Interviewer: The target is an immunity protein 45 domain-containing protein from Bacteroidota: MEQRSRLLDYKQDISRGCVFRCKAKYPYEEVVDFMVAESFDNGELRYVLYVISGYKAGSLLVRLPKDALSTNFGLNWKWVVENWNDWIYLDCGVEDVWVVEKSVPTLD

The starting binder is a nanobody, with both chains numbered sequentially rather than by an antibody scheme: QVQLVESGGALVQPGGSLRLSCAASGFSGNIAYMRWYRQAPGKEREWVAGMIIALDSISYEDSVKGRFTISRDDARNTVYLQMNSLKPEDTAVYYCNVINGGQYWGQGTQVTVSS

Here is the predicted structure of the unmutated complex.
């Protein structure tokens, strides 16, 4: 069972490996997932989002600006909420986004 | 150098059509979003239409659906906005916008719909 919170309720740094789960526009997908990943440009940390669901899985959605970084690690939650429409996915309102934390793998 | 240059703005009568162009240069590879915004006098800039490149997704603001069409020509590195059935309320400066690691704006092109 996945652990998930509404993005608006998450209120903490969003670490790499977390997934933004979004309602998508019909007709392709009901849901689209974007995974938070690290990228290094000339030795500088940047965060990126990869599409990890559906036909487009594996595609780079966007490279986020340095302003998106937390002072600790990961994405700054407030920046993500405030900049969701401009930088991430306008087709899903920020109120309809979930954060899915990575789960512990298991081989039953 | 990254540059965005809009063209195609004009004075047109209600019901008419215009095609806006945005020539992009200095971009390569990883363009995330290509979008059109507009700003009418005394109003805030508003989103009109956009493409999400990774998803092959196109979206429109409700008031322009069915009248406006966004498209691009990869060979010319150009994005277009075909505007049909123009109304006086479409009068605005139209801006091209690109996300490619940073956010970039063109200078704008004036569209005026008036008798």

How does it sit?

Designer: All structures and binding effects here are predictions and may be mistaken. In CDR1, the binder's Y33 rests against the target's V62, W87 and I88, while R35 hydrogen-bonds to the backbone of target D86. In CDR2, L55 nestles among the target's F34, V51 and Y89, and D56 forms a salt bridge with target K56. CDR3's I99 leans on target W87, and framework W47 on target L90.

Interviewer: The first step combines Y33R and M34E in CDR1 with G101S in CDR3. What happens?

Designer: It is predicted to bind much worse. No reliable pose emerges, so the new contacts are unknown. Arginine brings charge to the hydrophobic patch Y33 covers, a plausible cost, but the three replacements can't be separated.

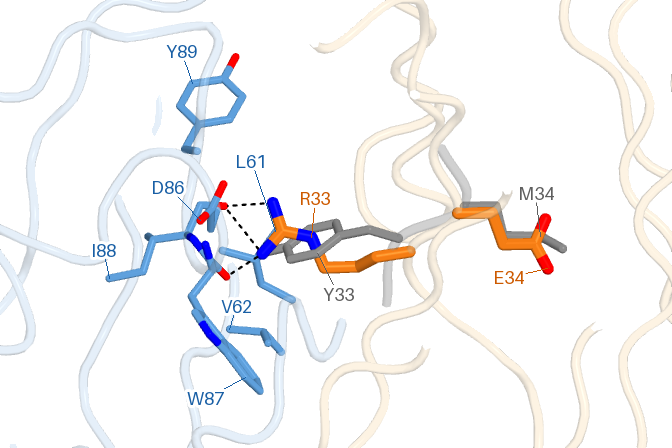
Y33R and M34E near target V62, W87 and I88, with old side chains gray, new ones orange and target residues blue. Only one of the repeated predictions is pictured each time, with dashes for its possible hydrogen bonds; the discussion ignores those that don't recur across predictions.

Interviewer: What about I52K in CDR2?

Designer: Predicted affinity decreases sharply. I52 lies against the target's Y89, whereas the lysine variant has no dependable placement. A long, charged side chain may be hard to accommodate there.

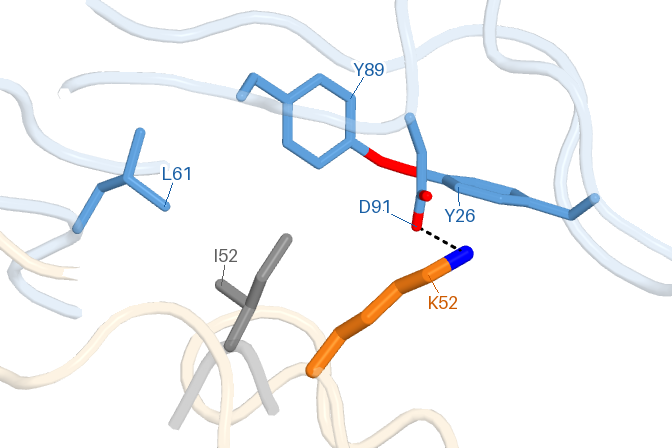
I52K beside target L61, Y89 and D91.

Interviewer: And Y33F on its own?

Designer: That is computed to be favorable, and it becomes the reference, the best design so far. Phenylalanine keeps the contacts with the target's V62, W87 and I88 but loses the hydroxyl and its backbone hydrogen bonds. The ring apparently matters more than those bonds.

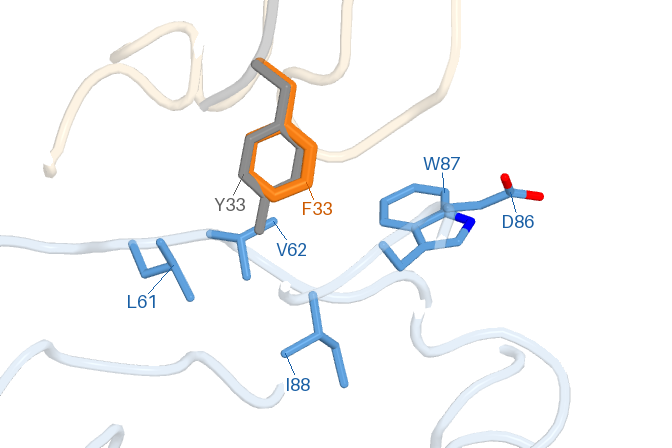
Y33F among target V62, W87 and I88.

Interviewer: How does G101W fare in CDR3?

Designer: It is predicted to weaken binding, so the reference stays. Tryptophan reaches the target's D41, R46, V48, R63 and L64, but glycine's backbone hydrogen bond to R46 disappears, as does one from binder D56 to target Y28. The added surface seems not to repay those losses.

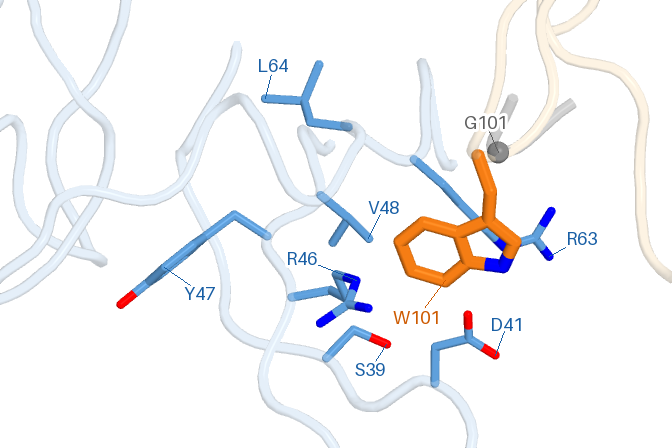
G101W near target D41, R46, V48, R63 and L64.

Interviewer: Next come A32P, A54L and N100S, one in each CDR.

Designer: Together they are predicted to bind far worse, with no trustworthy pose. In the reference, A32 touches target V62 and A54 touches target L61, while N100 has no steady partner. Proline may strain the loop or leucine may crowd the interface, but neither is isolated.

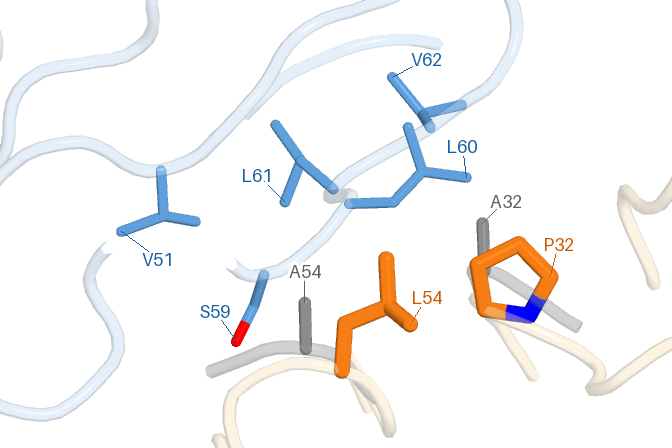
A54L and A32P, overlaid on the reference pose, near target L60, L61 and V62.

Interviewer: What do R35W, L55P and Q103W do?

Designer: They are computed to be strongly unfavorable, and the binder's placement becomes uncertain. Tryptophan replaces the arginine bonded to target D86, and proline replaces a well-packed leucine. Either could be costly, as could enlarging Q103, which only grazes target W87.

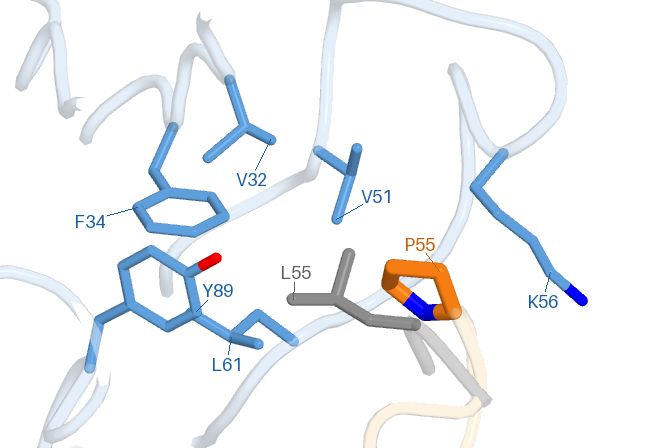
L55P, overlaid on the reference pose, near target F34, V51, L61 and Y89.

Interviewer: Suppose the replacements are F33M, S59V and I99P.

Designer: Predicted affinity decreases. Methionine touches the target's L61, V62 and I88 but no longer W87, although P99 still meets that tryptophan. Valine turns S59's hydrogen bond with target D91 into simple contact. Losing the ring or that polar partner could explain it, though neighboring contacts shift too.

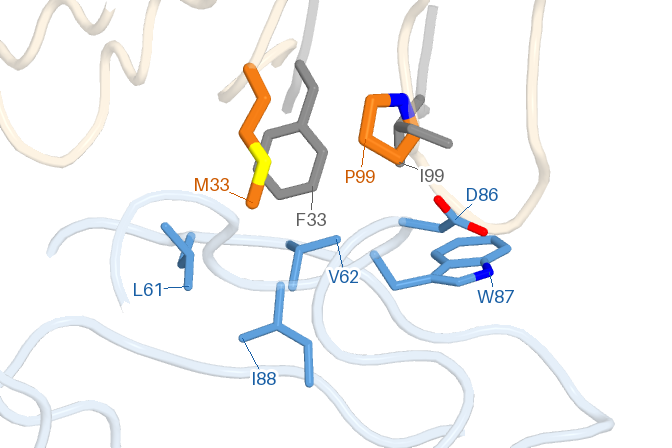
F33M and I99P near target L61, V62, W87 and I88.

Interviewer: And R35F with A54M and L55I?

Designer: That step is predicted to weaken binding greatly, and no convincing pose remains. Phenylalanine can't supply arginine's side-chain hydrogen bond, methionine needs more room beside target L61, and isoleucine reshapes a hydrophobic contact. Any of them could contribute.

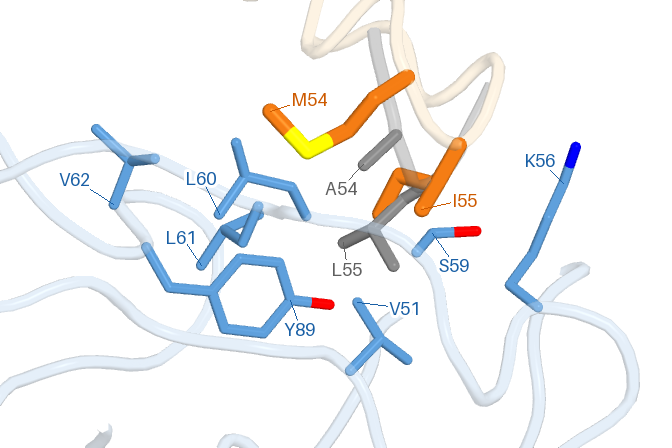
A54M and L55I, overlaid on the reference pose, near target V51, L61 and Y89.

Interviewer: What if L55I is paired with I99L?

Designer: The pair is predicted to bind much worse, again without a settled pose. Both replacements preserve size and hydrophobicity but move a branch point. That suggests shape matters at binder position 55, against target F34, V51, L61 and Y89, or at 99, against target W87, or both.

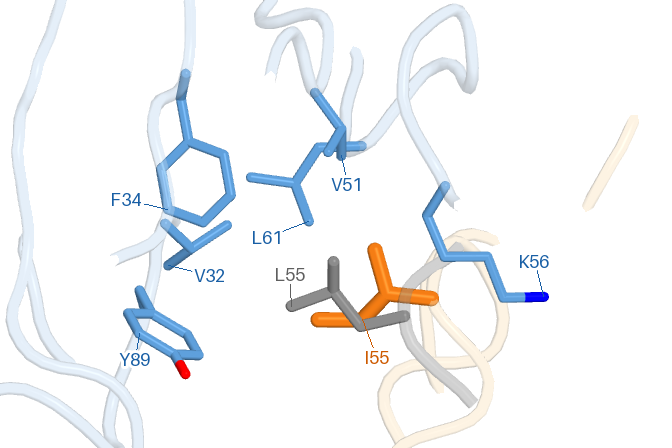
L55I, overlaid on the reference pose, near target F34, V51, L61 and Y89.

Interviewer: How about A32R and D56N?

Designer: Predicted affinity decreases steeply, and the complex can't be placed with confidence. Arginine puts bulk and charge where alanine meets target V62, and asparagine can't form the salt bridge with target K56. Their shares are unknown.

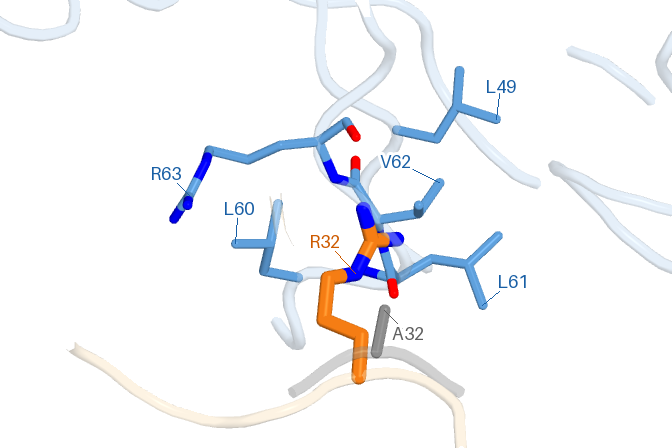
A32R, overlaid on the reference pose, near target L61, V62 and R63.

Interviewer: What does S57T do in CDR2?

Designer: Predicted binding is about unchanged, so it isn't kept. Serine brushes the target's Y28 and D91, threonine only D91, and binder D56 loses its backbone bond to Y28. This peripheral position seems to tolerate an extra methyl group.

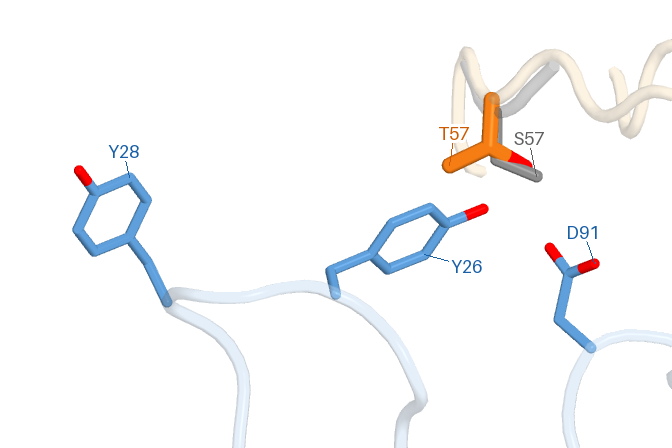
S57T near target Y26, Y28 and D91.

Interviewer: And I52N together with N100A?

Designer: They are predicted to strengthen binding and form the new reference. The contacts don't explain why. N52 only skims the target's L61 and Y89, and position 100 has no steady partner before or after. Binder L55 even loses target L61, and D56 loses its salt bridge, which therefore looks dispensable here.

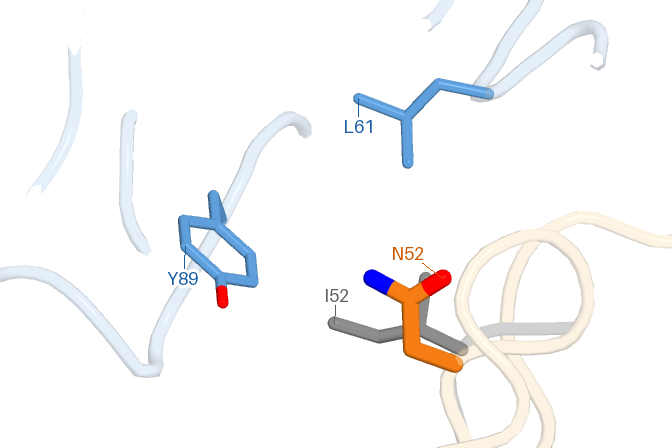
I52N beside target L61 and Y89.

Interviewer: What about I58T in CDR2?

Designer: It is computed to be roughly neutral, and the reference stands. Neither side chain makes a lasting contact with the target, which probably explains the indifference.

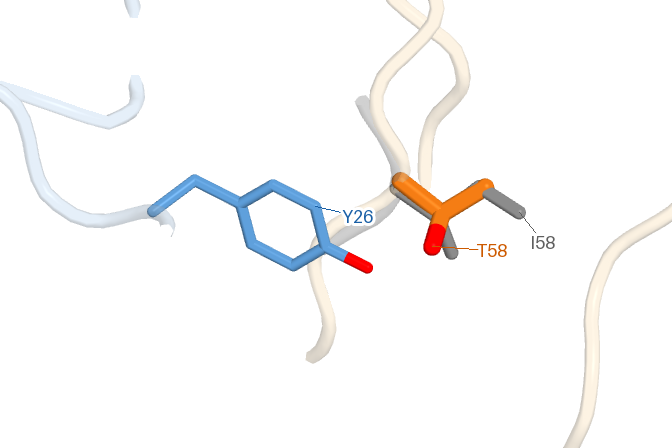
I58T near target Y26.

Interviewer: Now take G29D and I31P in CDR1, along with S57T.

Designer: Predicted affinity increases, and all three enter the reference. D29 forms a salt bridge with target R63, which glycine can't offer. P31 has no steady contact but might stiffen the loop, and T57 touches target Y28 more lightly than serine does. Elsewhere, binder F33 gains target L61, L55 gains Y28 and Q103 gains W87, while N30 leaves L60. The salt bridge is an appealing explanation, but no variant isolates it.

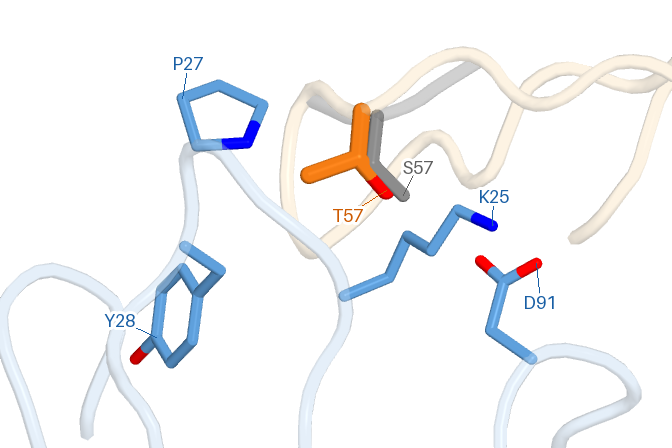
S57T near target K25, P27, Y28 and D91.

Interviewer: How does N52L fare?

Designer: It is predicted to bind far worse. Leucine presses more fully against the target's L61 and Y89, and the D56 salt bridge returns, but binder F33 loses target L61 and R35 packs less against target D86. Since lysine also fares badly here, longer side chains may disturb the neighboring fit, though the contacts hardly account for so large a drop.

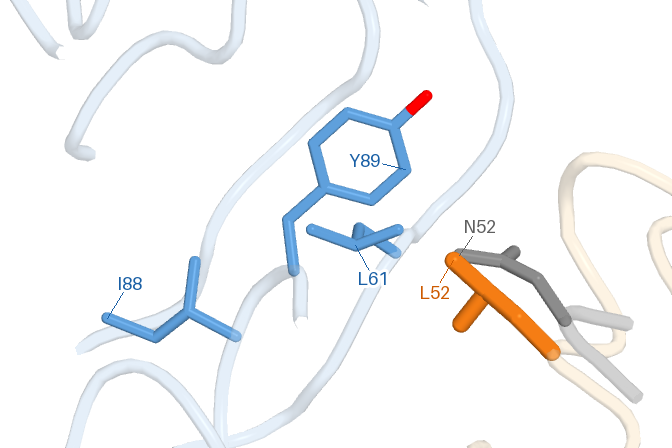
N52L beside target L61, I88 and Y89.

Interviewer: And R35D in CDR1?

Designer: It is computed to be highly unfavorable, leaving no credible pose. Arginine lies against target D86 and donates a hydrogen bond to its backbone. Aspartate is shorter, can't donate that bond and may repel D86. Every variant lacking R35 fares poorly in the predictions, and this one isolates the position.

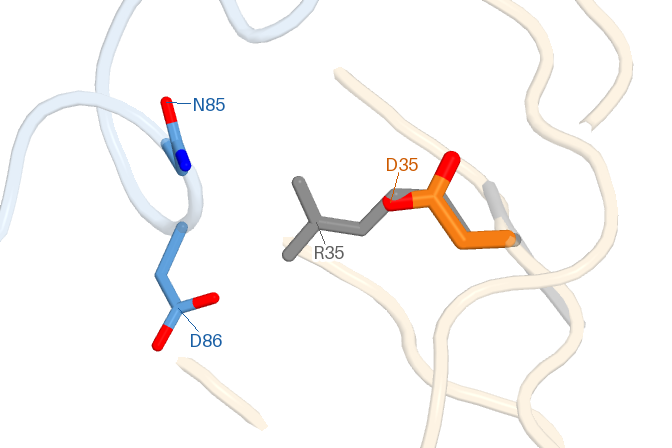
R35D, overlaid on the reference pose, near target N85 and D86.

Interviewer: Which design comes out best overall?

Designer: The one carrying G29D, I31P, Y33F, I52N, S57T and N100A, which is predicted to bind far better than the start, with a confidently modelled interface: QVQLVESGGALVQPGGSLRLSCAASGFSDNPAFMRWYRQAPGKEREWVAGMNIALDTISYEDSVKGRFTISRDDARNTVYLQMNSLKPEDTAVYYCNVIAGGQYWGQGTQVTVSS

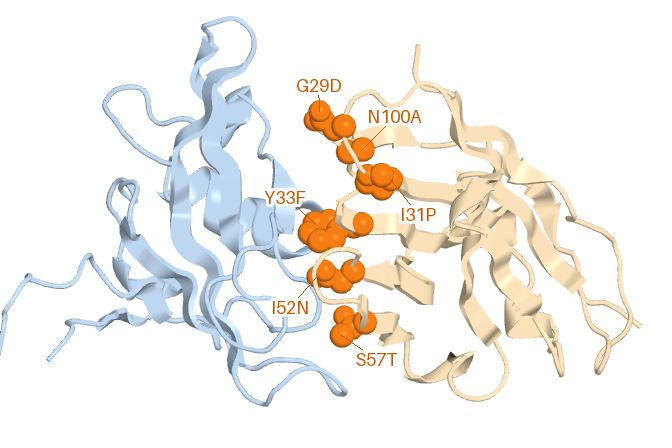
The whole final complex, with the target pale blue, the binder pale orange and side chains that differ from the start as orange spheres.

Interviewer: So what does this target want from a binder?

Designer: The predictions favor hydrophobic coverage with well-placed polar partners around it. Binder position 33 suits phenylalanine, against the target's L61, V62, W87 and I88, and position 35 suits arginine, reaching target D86. Leucine at 55 sits against target Y28, F34, V51 and Y89, with I99 on target W87 and W47 on target L90.

At the edges, the predictions favor glycine over tryptophan at 101, keeping the backbone bond to target R46. With less certainty, since these come from combined replacements, they favor aspartate at 29 facing target R63, serine at 59 facing target D91, asparagine at 52 and alanines at 32 and 54.

They disfavor lysine or leucine at 52, aspartate at 35, and swapping leucine and isoleucine at 55 and 99 together. Added contact alone is a poor guide, since a larger side chain can touch more of this target and still be predicted to bind worse.